Designing a minibinder against a CBM39 domain

An isoleucine on a surface loop, touched by two helices of the starting binder, is the landmark of this site on the CBM39 domain of beta-1,3-glucan-binding protein from Hyphantria cunea. Every structure and binding outcome here is computed, and none comes from an experiment.

The target sequence is: YQVPQVTVQALKPRGFKASIPDSPSVSLFVFQGNINRAISKSDIGTISGEILKAKDGRWTFEDPNVELKVGDVVNYYVVVVSNRGGYIKDNLSFTVSALED

The starting minibinder, 68 residues long, is: NEALAKFLNLMASGSASNREMIEVLESGLDDMAEKKGLTPETVSEDDTEVDARAYRLLRRIAEAIQSQ

Predicted structure:
């Protein structure tokens, strides 16, 4: 198993989503991120959550209250637990180029 | 949070078995109970404290690994 490409979106008027495709073996998706600050594996991010169930074929973390603007950078890592073990993808970043609906 | 860093660095190594990961997770959860008073009884899903959130995260990972 490999952690798939993470889809990340900054929303208008506010909000943030990060998601991955569902897979039969996945049982937990974790997002940990900071805005315009580094994040390390010792950190809980200011935008963070644990997703216990897939919905509509995706594991989606959403924070509807996060305000982002064009030029903001979200530095993050994700963890996926599968029936084969735990997997991390770290040192990820997302630069907000536009806000989406 | 030391327990989170230790566990996630173990996971990032790519070489740990589920048994090794559970041992480190359980050790970290026990340390937080001893040093910080974080237990299933004292930590709620609504806690915003960084250490409480780290406890919840590590517990959820442990439960997900063990439910297989």
């Amino acid at each position: 198993y490999q952690v798939p490409q993470v889809t990340v979106q900054a929303l208008k008027p506010r909000g943030f989503k990060a998601s991955i495709p569902d897979s039969p073996s996945v049982s937990l998706f974790v997002f940990q991120g900071n805005i315009n600050r580094a994040i390390s594996k010792s950190d809980i991010g200011t935008i963070s959550g644990e997703i216990l169930k897939a919905k509509d074929g995706r594991w989606t973390f959403e924070d509807p209250n996060v305000e982002l603007k064009v030029g903001d950078v979200v530095n993050y890592y994700v963890v996926v637990v599968s029936n084969r073990g735990g997997y991390i993808k770290d040192n990820l970043s997302f630069t907000v180029s536009a806000l989406e609906d | 949070n030391e327990a989170l860093a230790k566990f996630l660095n173990l996971m990032a190594s790519g070489s740990a078995s589920n048994r090794e990961m559970i041992e480190v997770l359980e050790s970290g959860l026990d340390d937080m109970a001893e040093k910080k008073g974080l237990t299933p009884e004292t930590v709620s899903e609504d806690d915003t404290e960084v250490d409480a959130r780290a406890y919840r995260l590590l517990r959820r990972i442990a439960e997900a690994i063990q439910s297989q």

That isoleucine is target I44, and binder helices 1 and 3 extend from its loop across the neighboring strands. Each design edits the incumbent, meaning the best design so far.

Binder A64, in helix 3, rests against target L28 and V81. Which way does predicted affinity move with A64Y? Downward. The tyrosine touches target S27 and L28 and hydrogen bonds to the S27 backbone, but leaves V81, while binder R53 loses its hydrogen bond to target S48. The ring is probably too bulky to let the helix sit as before.

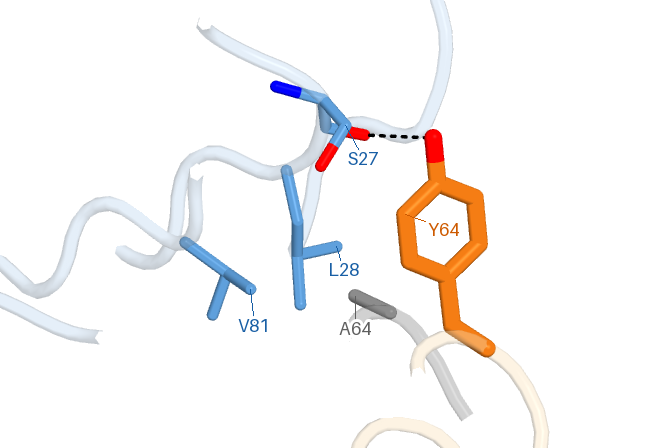
A64Y beside target S27, L28 and V81, with the old side chain gray, the new one orange and target residues blue. Only one of the repeated predictions is pictured each time, with dashes for its possible hydrogen bonds; the text counts only contacts that most of the models share.

Binder N1 shares a backbone hydrogen bond with target S42, and L57 in helix 3 lies against target V30 and E50. What would you anticipate from N1T+L57H? A large decline in predicted binding. The binder can no longer be placed reliably, so there are no new contacts to interpret. A polar histidine may suit the surface at V30 poorly, but neither edit is tested alone.

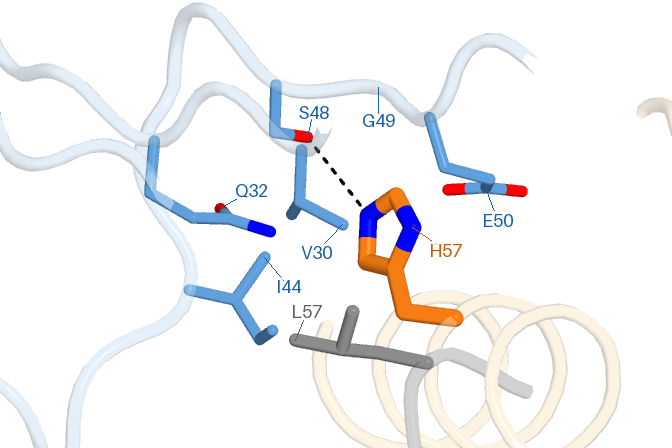
L57H with target V30, I44, S48 and E50.

Binder M11, in helix 1, touches target V79, G86, Y87 and I88. Is it true that M11I leaves binding unaffected? No, predicted binding rises slightly, and this design becomes the incumbent. Isoleucine keeps G86, Y87 and I88 but gives up V79, and some contacts elsewhere lapse. The contacts do not explain the gain, though a stiffer hydrophobic side chain may cost less to hold in place.

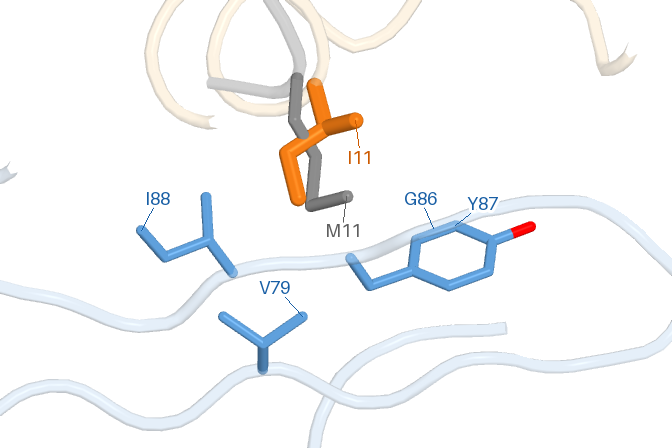
M11I with target V79, G86, Y87 and I88.

The binder's terminal Q68 leans on target N83 and hydrogen bonds to the backbone of S82 and N83. Is Q68H good or bad for predicted binding? Neither, so the incumbent stands. Histidine retains the S82 bond and still touches N83, though without the hydrogen bond there. Either polar side chain seems adequate at this end.

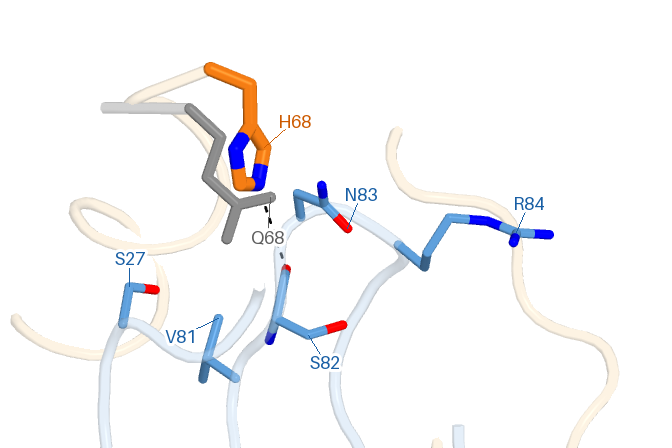
Q68H with target S82, N83 and R84.

Binder L8, in helix 1, nestles among target K41, Y77 and I88. Is the binder predicted to bind better with L8Q? No, worse. Glutamine keeps those neighbors and adds a hydrogen bond to Y77, but binder N1 loses its bond to target S42. The new bond probably fails to repay the cost of taking an amide out of water and placing it in a largely nonpolar patch.

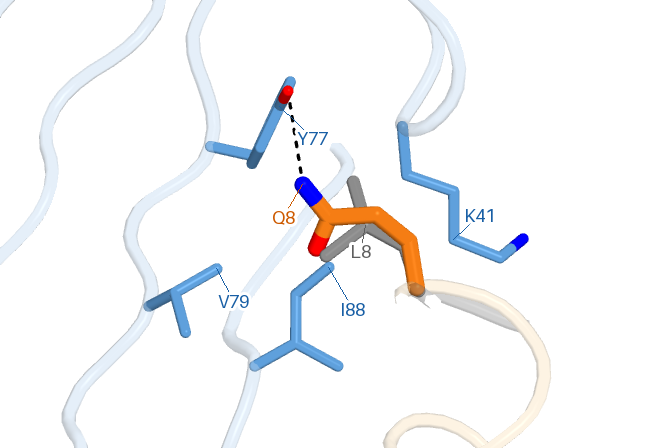
L8Q with target K41, Y77, V79 and I88.

Binder A5, in helix 1, touches target S42. Will A5L let the binder engage more strongly? No, the predicted strength is about the same, and the edit is dropped. Leucine reaches target K41 as well as S42, but touching these polar loop residues likely buries little useful hydrophobic surface.

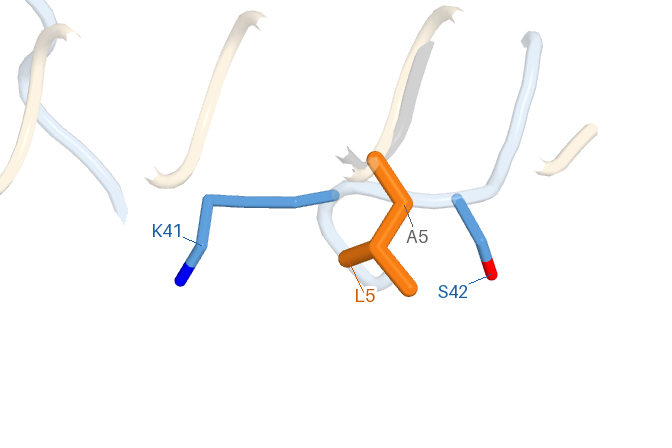
A5L with target K41 and S42.

Binder N18, in helix 2, only grazes target N83, R84 and G85. Where does predicted affinity move with N18S? Nowhere; it stays put, as does the incumbent. The shorter serine makes no consistent contact with the target, which suggests that the asparagine contributes little in this design.

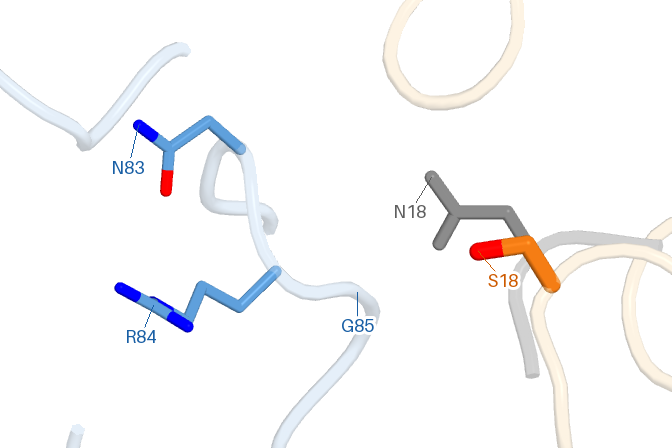
N18S with target N83, R84 and G85.

Binder N9, in helix 1, just brushes target K41. What outcome would you expect from N9L? A slight decline in modelled binding. Leucine settles against K41, while binder I11 trades target Y87 for V79 and binder A64 leaves target V81. Binder N18 also gains hydrogen bonds, so the mixed changes offer no clear cause.

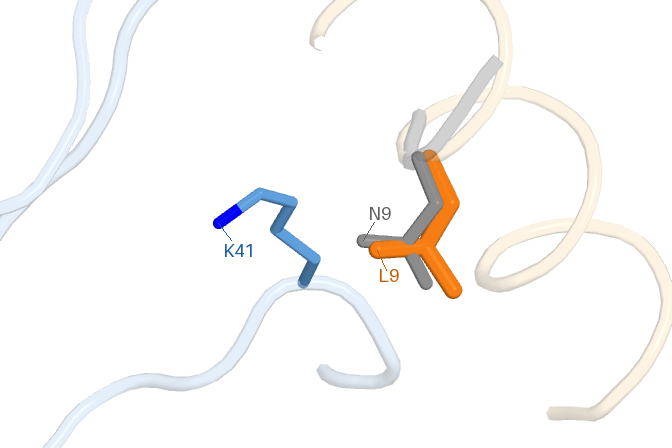
N9L with target K41.

Binder S15 sits in a loop and has no lasting contact with the target. Would S15E leave binding unaffected? Yes, the prediction is essentially unchanged, and the edit is not kept. Glutamate finds no partner either, so its charge presumably stays in solvent.

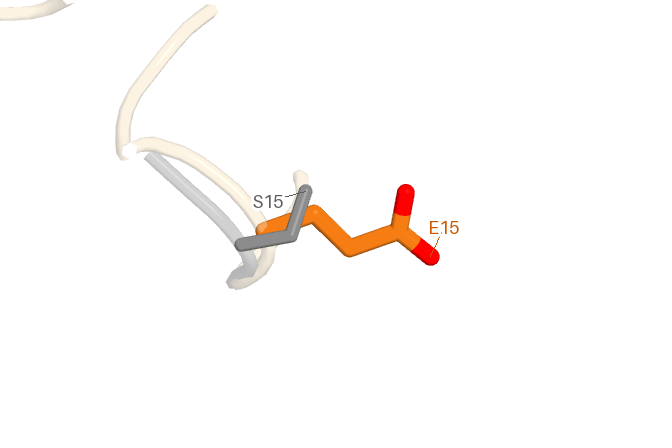
S15E, with no target residue near enough to draw.

Binder I65, in helix 3, lies just within reach of target V81. Is I65M good or bad for computed binding? Neither, and isoleucine stays. Methionine reaches target G85, but the benefit may be offset by the cost of ordering a flexible side chain.

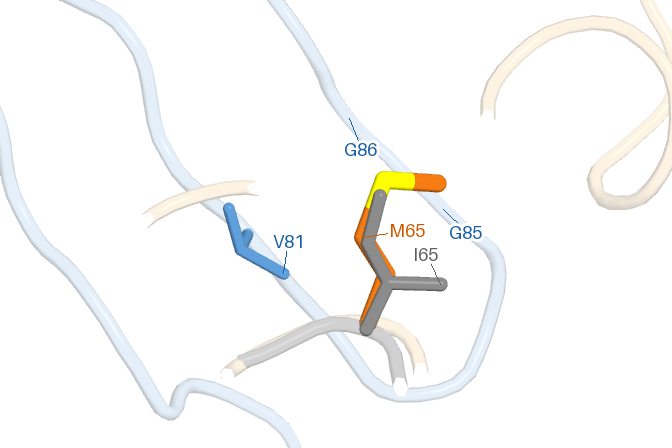
I65M with target V81, G85 and G86.

Binder E2, in helix 1, has no regular partner on the target. Is binding expected to be better with E2A? No, about the same, so the incumbent holds. Alanine also stays clear of the target, suggesting that this charge matters little to the interface.

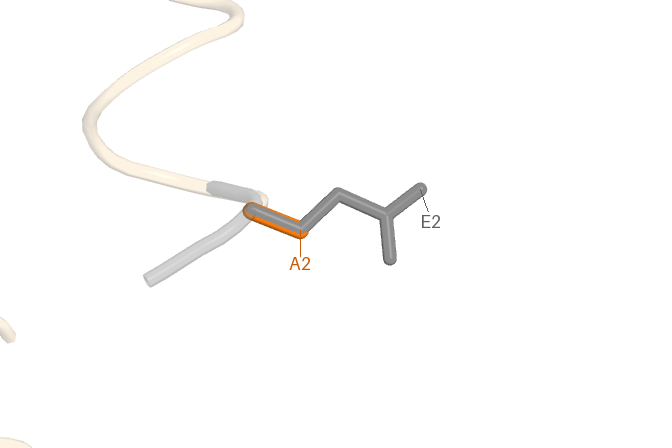
E2A, with no target residue near enough to draw.

In helix 1, binder A5 touches target S42, and I11 meets target G86, Y87 and I88. Will A5L+I11Y strengthen the predicted grip? No, it weakens it. Leucine stays on S42, while tyrosine swaps G86 for V79 and hydrogen bonds to the target backbone at V80 and S82. Binder L4, M21 and R53 lose contacts with target I44, G85 and S48, respectively. Since A5L alone is neutral, the likely cause is the large ring shifting the binder.

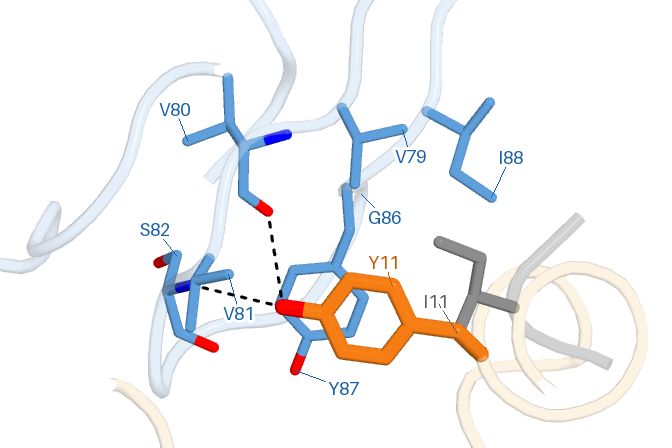
I11Y with target V79, V80, S82, G86, Y87 and I88.

Binder V50, in helix 3, rests on target I44. In which direction does predicted affinity move with V50Q? Upward, and the edit joins M11I in the incumbent. Glutamine still lies against I44 and now hydrogen bonds to its backbone. Binder L57 also reaches I44, binder L4 reaches target D43, and binder N18 bonds to the backbone of target N83. Glutamine probably suits this loop because its carbon stem preserves the packing while its amide satisfies an exposed backbone group.

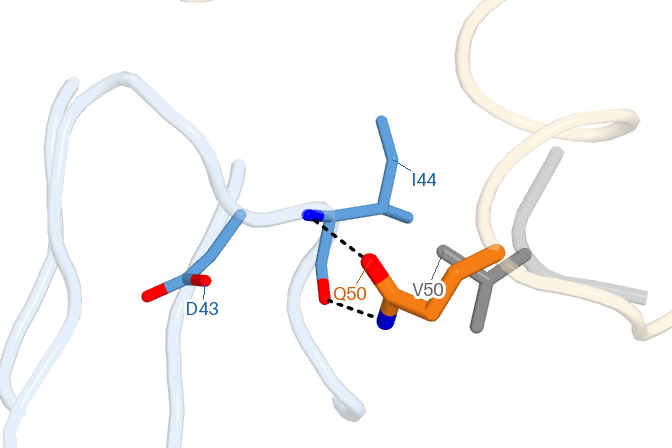
V50Q with target D43 and I44.

Binder M21, in helix 2, lies across target G85 and G86. What would you anticipate from M21L? A slight decline in predicted binding. Leucine touches only G85, and binder R60 slips off target L28 and L52. Glycines offer only backbone as a surface, which the longer, unbranched methionine may cover better.

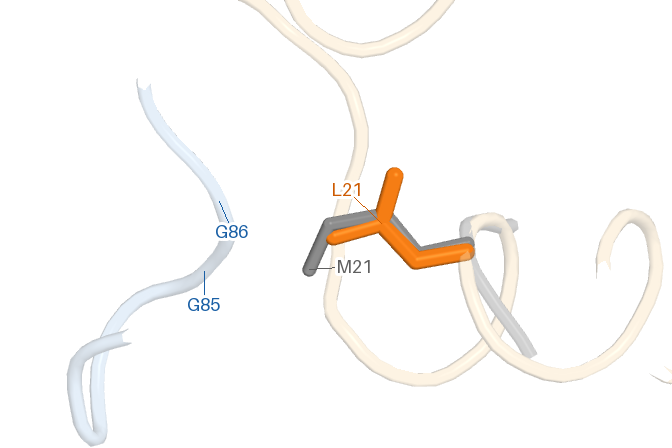
M21L with target G85 and G86.

Binder N18 in helix 2 now hydrogen bonds to the backbone of target N83, while I65 in helix 3 skims target V81. Is it true that N18I+I65L leaves binding unaffected? No, predicted binding rises, and both edits enter the incumbent. I18 gives up the hydrogen bond to lie against target R84 and G85, and L65 meets V81 and G85. Together they plausibly cover this stretch more snugly with nonpolar surface, though neither can be credited alone.

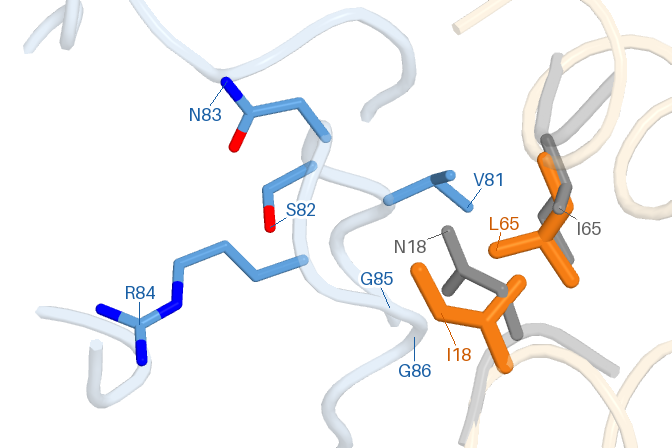
N18I+I65L with target V81, N83, R84 and G85.

In helix 1, binder L4 contacts target D43 and I44, while A5 touches target S42 and shares a backbone hydrogen bond with K41. Is L4Y+A5T good or bad for predicted binding? Bad, by a wide margin. Tyrosine hydrogen bonds to target Q32 and Y77 and touches S42 and I44, and threonine keeps only S42. The backbone bonds to K41 and S42 vanish, binder L8 leaves target I88, and binder R53 leaves I44. Added bulk may pry the helix out of position, and threonine favors helices less than alanine does, but the two edits cannot be separated.

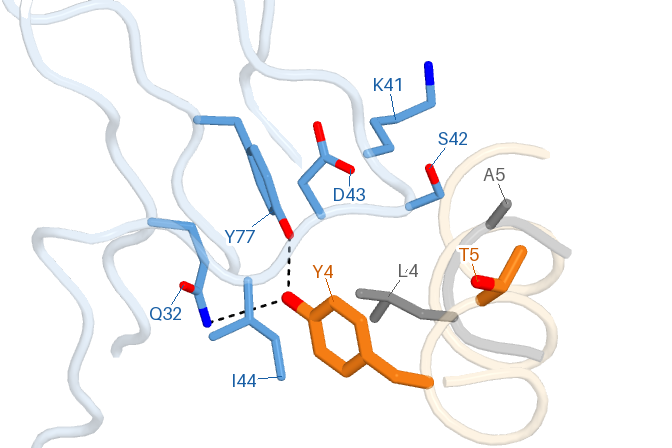
L4Y+A5T with target Q32, K41, S42, D43, I44 and Y77.

Binder N9 scarcely reaches target K41, whereas R53 in helix 3 lies on target I44 and hydrogen bonds to S48 and the G45 backbone. Is the binder predicted to bind better with N9D+R53K? No, slightly worse. Aspartate forms a salt bridge with K41, while lysine keeps I44 but loses the hydrogen bonds. An exposed salt bridge may not make up for arginine's broad bonding group, although no design isolates either edit.

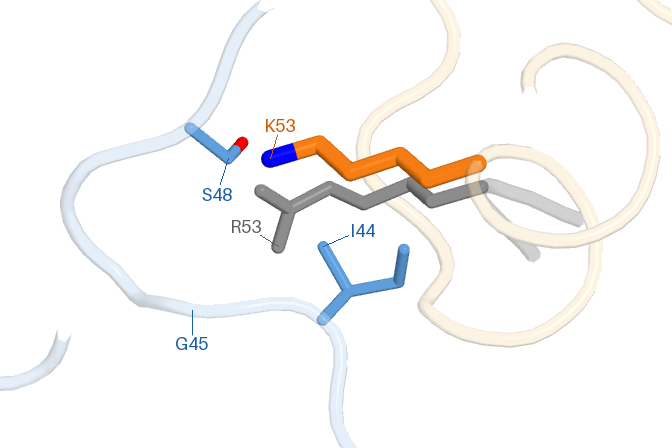
R53K with target I44, G45 and S48.

The best design overall carries M11I+N18I+V50Q+I65L and is predicted to bind far better than the start, with a confidently modelled interface. Its sequence is: NEALAKFLNLIASGSASIREMIEVLESGLDDMAEKKGLTPETVSEDDTEQDARAYRLLRRIAEALQSQ

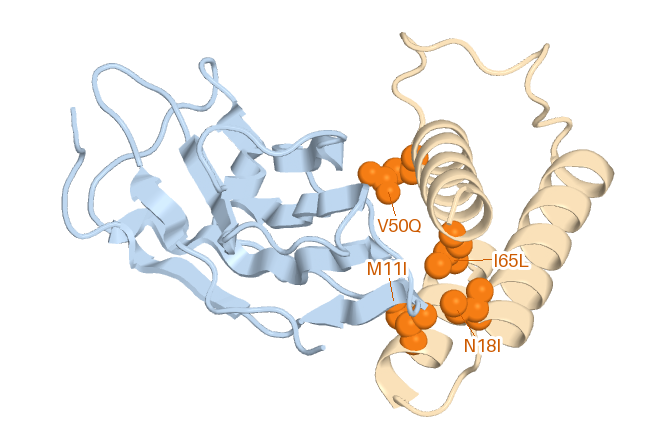
The final complex, with the target pale blue, the binder pale orange and side chains that differ from the start as orange spheres.

What does this target want from a binder? The predictions favor enclosing target I44 with binder L4, Q50, R53, A54 and L57, while bonding to the backbone of its loop. Glutamine at 50 and arginine at 53 combine packing with hydrogen bonds, and the binder backbone at 1 and 5 pairs with target S42 and K41. Nearby, binder R60 supplies a salt bridge to target E50.

Along the strands, the predictions favor nonpolar side chains of moderate size: leucine at binder position 8 against target Y77 and I88, isoleucine at 11, methionine at 21 over the glycines, and the I18 and L65 pair around target G85. Position 64 does better with alanine than tyrosine, while binder positions 2, 15 and 68 tolerate the edits tried.

The predictions disfavor tyrosine at binder position 64 and probably 11, glutamine at 8, and above all the pairs N1T+L57H and L4Y+A5T. Several designs gain a hydrogen bond yet lose predicted affinity, so a new polar contact looks worthwhile mainly when the surrounding packing survives.